Side-chain replacements in a minibinder against tRNA-specific adenosine deaminase

The target was a tRNA-specific adenosine deaminase from Actinomycetota.

Target sequence: MEHTVKITGEHKDLYRGSFRDTPDEKIMRKALCLAHAAGEKGEIPVGAVIADVNGKTIAEGFNKREESKDPTDHAEIIAIRKASQMLKDWRLSGLTLFVTMEPCTMCAGAIVTSRISRVVFGAFNNKTGSVGSRIDILRDEILNTNIEVVSGVLISECEGVLAKFFADLR

Starting binder sequence: PLLTQRQRLAAERYGASLGFDDEAMRVLRAIVSGEGLESQEEVVEALRELFAEFGDPESNEEFIERLLQ

This is the structural model for those sequences.
Amino acid sequence: MEHTVKITGEHKDLYRGSFRDTPDEKIMRKALCLAHAAGEKGEIPVGAVIADVNGKTIAEGFNKREESKDPTDHAEIIAIRKASQMLKDWRLSGLTLFVTMEPCTMCAGAIVTSRISRVVFGAFNNKTGSVGSRIDILRDEILNTNIEVVSGVLISECEGVLAKFFADLR
Amino acid sequence: PLLTQRQRLAAERYGASLGFDDEAMRVLRAIVSGEGLESQEEVVEALRELFAEFGDPESNEEFIERLLQ
Repeated sequence: MEHTVKITGEHKDLYRGSFRDTPDEKIMRKALCLAHAAGEKGEIPVGAVIADVNGKTIAEGFNKREESKDPTDHAEIIAIRKASQMLKDWRLSGLTLFVTMEPCTMCAGAIVTSRISRVVFGAFNNKTGSVGSRIDILRDEILNTNIEVVSGVLISECEGVLAKFFADLR
Repeated sequence: PLLTQRQRLAAERYGASLGFDDEAMRVLRAIVSGEGLESQEEVVEALRELFAEFGDPESNEEFIERLLQ
């Protein structure tokens, strides 16, 4: 079951495992909790957290499309709206958006418009992912975008919550 | 930075396609961010070692070659 990554030679110490979460992983676990909550309500289980440079949570969101009957109520959109309200500013410069699944085209556009500085995502979205899977809106020369992205954070757990949801779907 | 962020994301996506778990992804991110590495050659060698656990040698080398373009 568990796969141990083995690196030899002079790089060995770089790759020694830690049993503690990294700062990004800690915040992604919060997003995972939100994804679980969405799944329990019959929503595709995607969660999002916007945090400042110190890792303090500014806003949270999870998918609410079915509940709100609004096709744009993705976790990212909800988190962005709440962060802007909390800060009383539409500009979210310097903030990081954490999301359990790679943003679609709509959400990637919202990220650009909101001026979010950094995006961290877990699972890749091969169908509509717009941060590298199908297209890349966040780093595009024509759109003049160059947003910092970290991908695959807690990828096993982010994929797991999606897989469990669809396996349990009746 | 030893790799551009486009290169870093491409490597992370490739690892995910090989079925990397969380630990493999942490290692991959450390390599592509350049932590404890001093040259692009060191990054490439570390990537070869890591990918060898999961992908076949030909596919891995094709990816690495494309990554450095």

All structures and binding outcomes described here were computed, not measured.

The first variant carried E49R, in the binder's third helix, where the glutamate had rested against target I7. Against the starting design, which served as the reference, it likely lost on binding by a wide margin. No reliable pose emerged. The charge reversal may have been responsible, but the contact with I7 did not explain so large an effect.

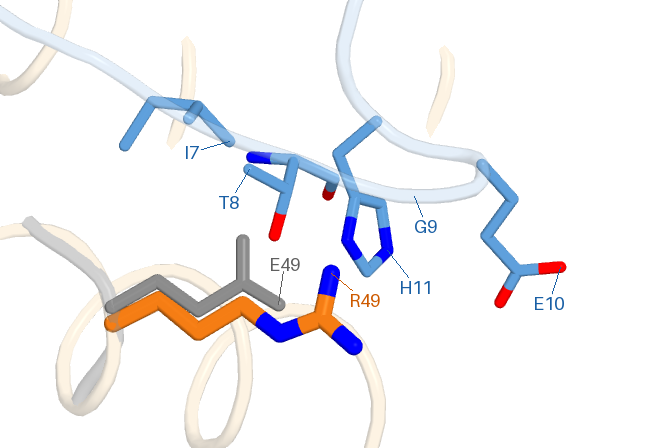
E49R overlaid on the reference pose near target I7 and H11, with the old side chain gray, the new one orange and target residues blue. Here and below, any dashes link polar atoms that lie close in one sampled model; the text counts only contacts that most of the models share.

D22L replaced a second-helix aspartate that lay against target L154 and S156 and hydrogen-bonded to S156 and the I155 and S156 backbone, close to the like-charged E157. The variant showed a loss in predicted affinity, and its placement was uncertain. Leucine cannot form those hydrogen bonds, which probably mattered more than any relief from repulsion.

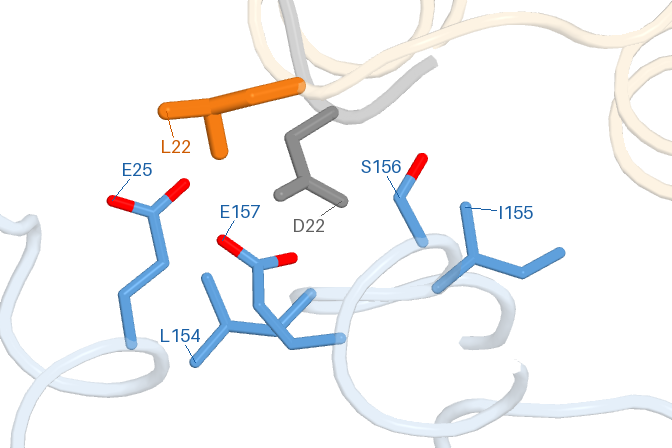
D22L beside target L154, I155, S156 and E157.

The next variant combined L9I, at a first-helix leucine touching target R139, with D22K, at the same hydrogen-bonding aspartate. The pair severely compromised predicted affinity and left the binding mode unresolved. Lysine might complement target E157 but cannot accept hydrogen bonds as aspartate does. Its effect could not be separated from that of L9I.

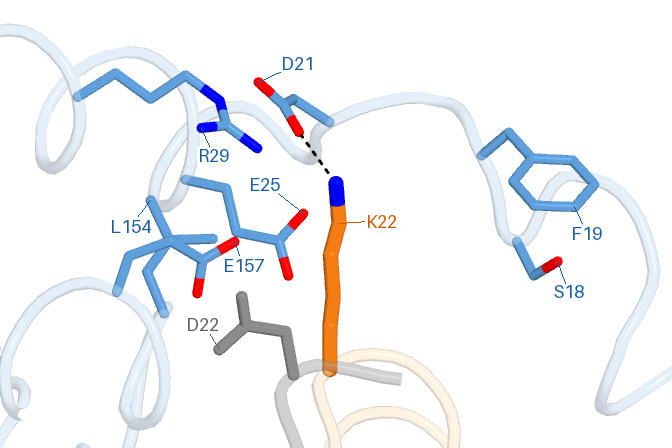
D22K near target E25, L154 and E157.

L9V was then paired with E12H, also in the first helix. L9 had touched target R139, and E12 had hydrogen-bonded to the side chain and backbone of target S151. With both replacements, the modelled binder held the target far less firmly and had no well-defined position. Reduced packing by valine, disrupted hydrogen bonds or both could have been the cause.

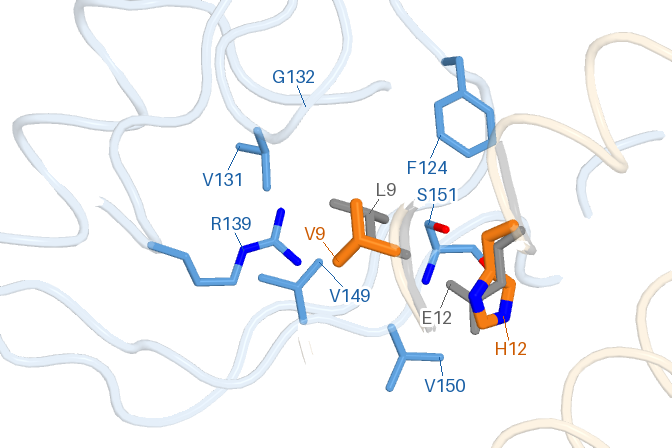
L9V and E12H overlaid on the reference pose near target F124, R139 and S151.

L9F changed the leucine next to target R139 on its own. Compared with the reference, it was predicted to enhance affinity. The phenylalanine kept R139 and also reached target F121, F124, G132, V149 and S151, suggesting that the ring filled a partly hydrophobic hollow too large for leucine. This variant became the reference.

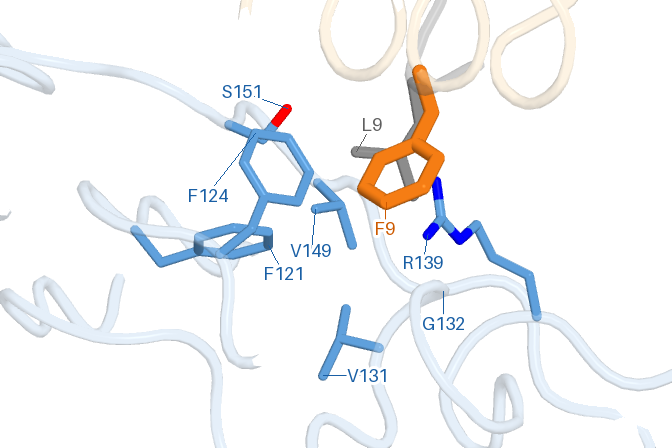
L9F among target F121, F124, G132, R139, V149 and S151.

Q5E altered a first-helix glutamine that lay against target R139 and hydrogen-bonded to N146 and the backbone of I147 and V149. With it applied, binding was expected to be greatly reduced, and no dependable pose was obtained. Although similar in shape, glutamate lacks the amide hydrogen-bond donor, so it probably could not satisfy the backbone carbonyls.

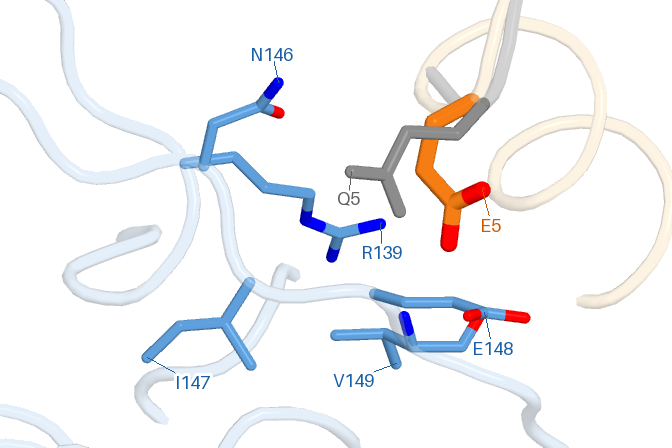
Q5E overlaid on the reference pose near target R139, N146, I147 and V149.

R29I replaced a second-helix arginine that formed a salt bridge with target E25, hydrogen-bonded to the S151 and G152 backbone and touched V153. Against the reference, it likely won on binding by a wide margin. Isoleucine gave up the polar bonds and nestled against target V150 and V153, where burying a compact hydrophobic group was apparently worth more. Elsewhere, binder R8 gained a salt bridge to target E148, while binder R6 lost target R139 and binder F9 lost target F121. R29I was carried forward alongside L9F.

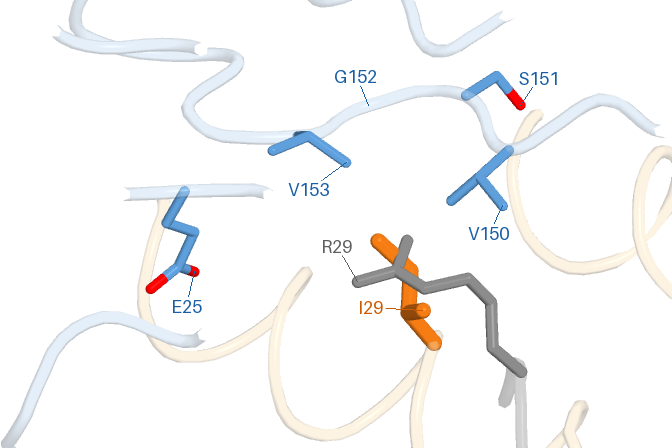
R29I beside target E25, V150, S151, G152 and V153.

E12Y replaced the glutamate that hydrogen-bonded to, and now also pressed against, target S151. The variant showed a large loss in computed affinity and could not be placed with confidence. The bulky ring probably could not reproduce the carboxylate's bonds to the serine.

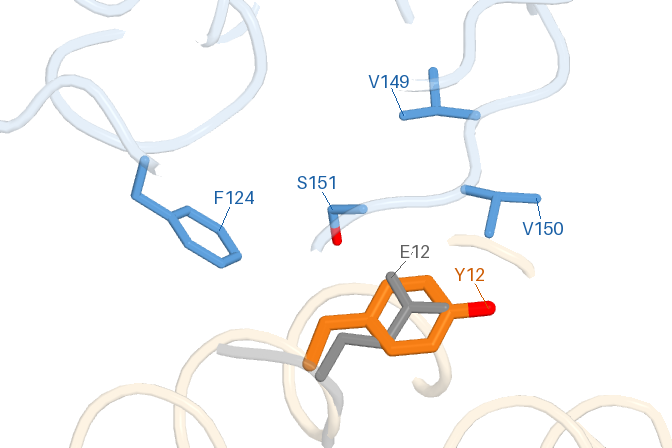
E12Y overlaid on the reference pose near target F124, V150 and S151.

F20M changed a residue in the loop after the first helix that only grazed target I155 and S156. It left predicted affinity about the same. Methionine made equally marginal contact, which may explain the tolerance. Binder F9 gained contact with target V131, and the salt bridge from binder R8 disappeared. The reference was unchanged.

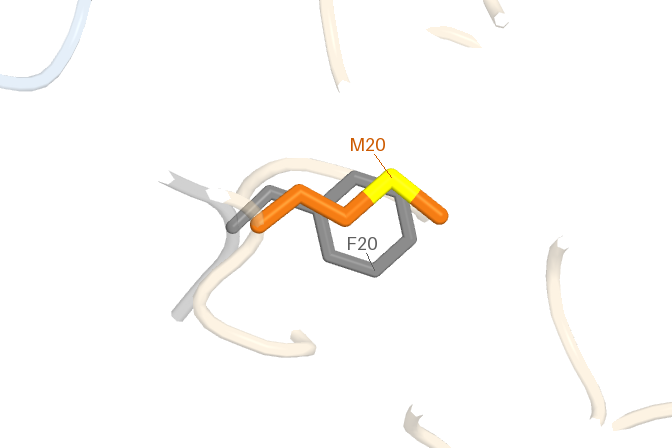
F20M, with no target residue close enough to be drawn.

E12D shortened the glutamate bonded to target S151. With it, the modelled binder held the target less firmly. Aspartate kept the bond to the serine side chain but lost the backbone bond and the packing, and a new salt bridge from binder E53 to target K12 did not compensate. Together with E12Y, this suggested that the site needed both the carboxylate and the reach of glutamate.

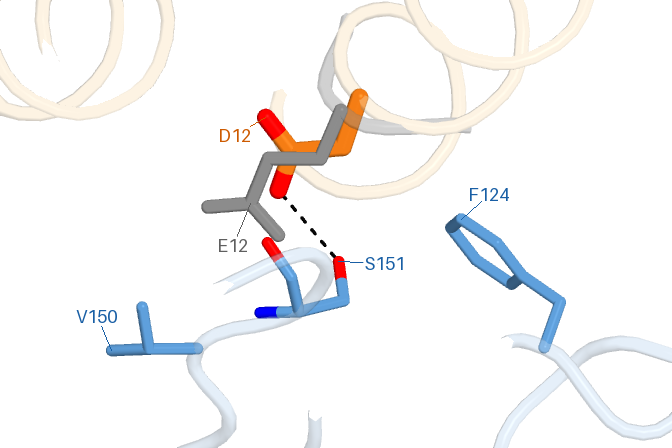
E12D near target F124, V150 and S151.

L28V, in the second helix, was combined with E38K, in the following loop. Neither original residue had a persistent contact with the target. Compared with the reference, the pair was predicted to enhance affinity. The new side chains also lacked steady contacts, but the pose shifted: binder G19 formed backbone hydrogen bonds with target T4 and V5, binder F20 gained one with target H3, and binder M25 left target I155. The benefit was presumably indirect and could not be assigned to either replacement. Both entered the reference.

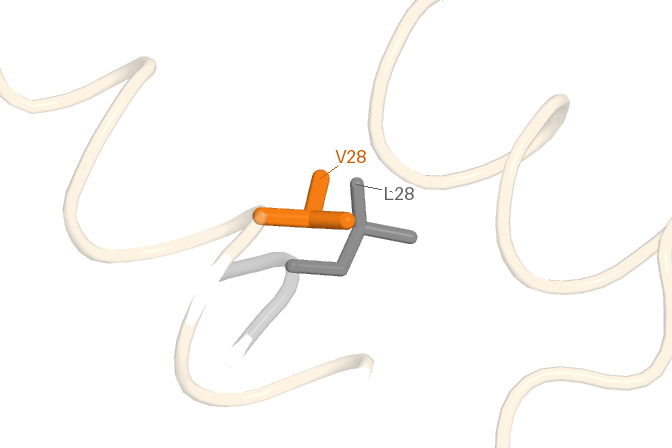
L28V, with no target residue close enough to be drawn.

R26L replaced a second-helix arginine that lay against target T22 and E25 and formed a salt bridge with the latter. With it applied, predicted binding was sharply reduced, and no clear pose remained. Unlike position 29, this site apparently needed a positive charge, perhaps more so because R29I had already removed another partner of E25.

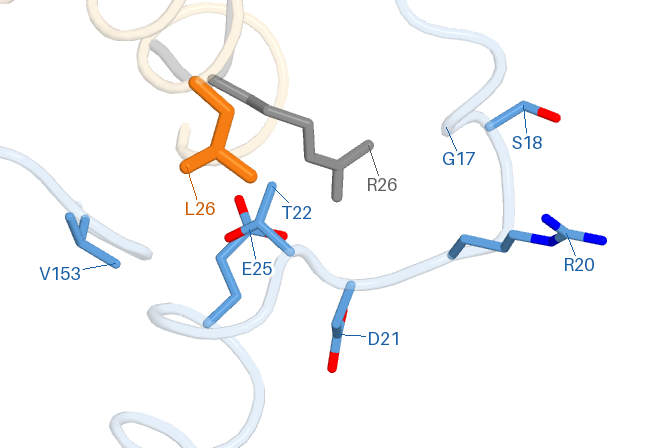
R26L overlaid on the reference pose near target D21, T22 and E25.

G19T and E35M changed two loop residues. G19 had paired through its backbone with target T4 and V5, whereas E35 had only brushed target Y15. Against the reference, the variant likely lost heavily on binding, and its position was indeterminate. Branched threonine may have disfavored a loop conformation open to glycine, although a contribution from E35M could not be excluded.

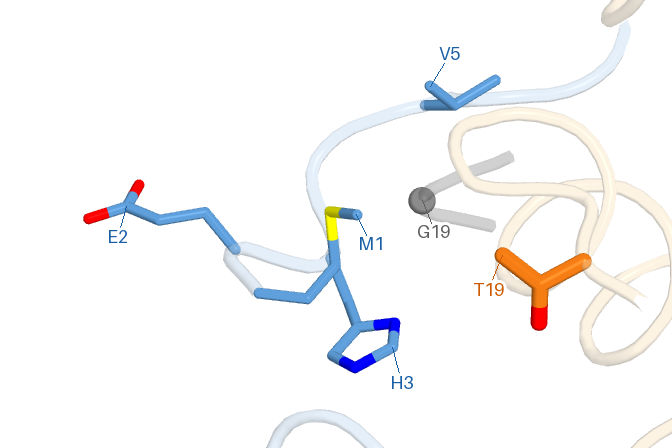
G19T overlaid on the reference pose near target M1, E2, H3 and V5.

A24G removed a second-helix methyl group at the edge of contact with target V5 and I7. The variant showed a large loss in predicted affinity and gave no trustworthy pose. Such faint contacts did not account for this, but glycine may have destabilized the helix.

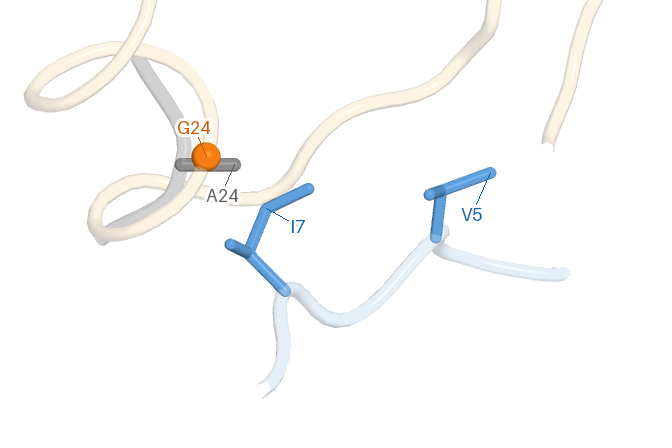
A24G beside target V5 and I7.

R8T replaced the first-helix arginine that formed a salt bridge with target E148. It compromised predicted affinity. Threonine made no lasting contact, and packing was also lost between binder F9 and target S151 and between binder R26 and target E25. Since the bridge had vanished without penalty in F20M, these wider changes, or threonine's poorer fit in a helix, may have contributed.

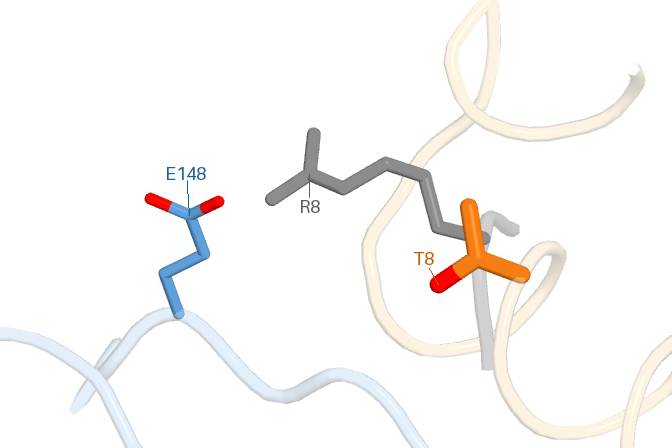
R8T near target E148.

I31Y enlarged a second-helix residue that sat against target Y15. With it, the modelled binder held the target much less firmly and adopted no convincing pose. The longer, rigid ring probably crowded a site that suited isoleucine.

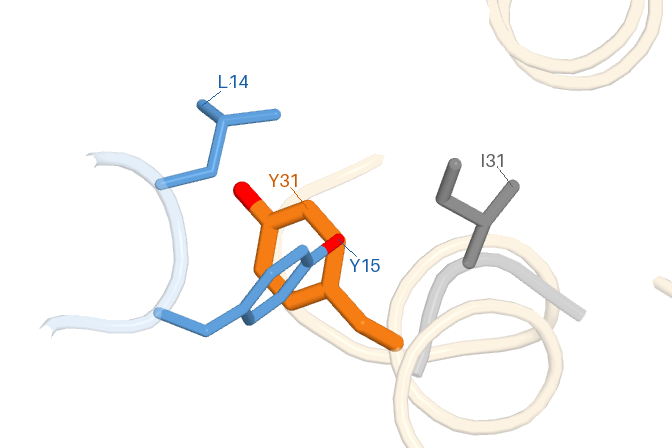
I31Y overlaid on the reference pose near target L14 and Y15.

The best design carried L9F, L28V, R29I and E38K. It was predicted to bind far better than the starting design, and its interface was modelled with confidence.

Final binder sequence: PLLTQRQRFAAERYGASLGFDDEAMRVVIAIVSGEGLKSQEEVVEALRELFAEFGDPESNEEFIERLLQ

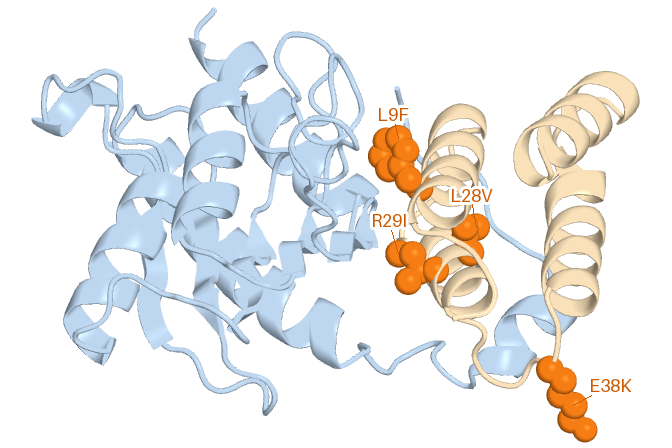
The final complex, with the target pale blue, the binder pale orange and side chains that differ from the start as orange spheres.

The predictions favored hydrophobic side chains matched to their sites: phenylalanine at binder position 9 against target F124, G132 and R139, isoleucine at 29 against target V150 and V153, and isoleucine rather than tyrosine at 31 against target Y15. The polar anchors were best kept: the amide of binder Q5 for the target's N146 to V149 stretch, binder E12 for target S151, and binder D22 for the target backbone at I155 and S156. Arginine was preferred at binder positions 8 and 26, facing target E148 and E25.

The predictions also favored keeping the binder's G19 loop paired with the target's N-terminal backbone, and V28 with K38, although both inferences came from combined replacements. Position 20 tolerated methionine before the pose shifted. The changes to avoid were removing or resizing the polar anchors, introducing an acid at position 5, placing glycine at 24 and replacing E49 with arginine.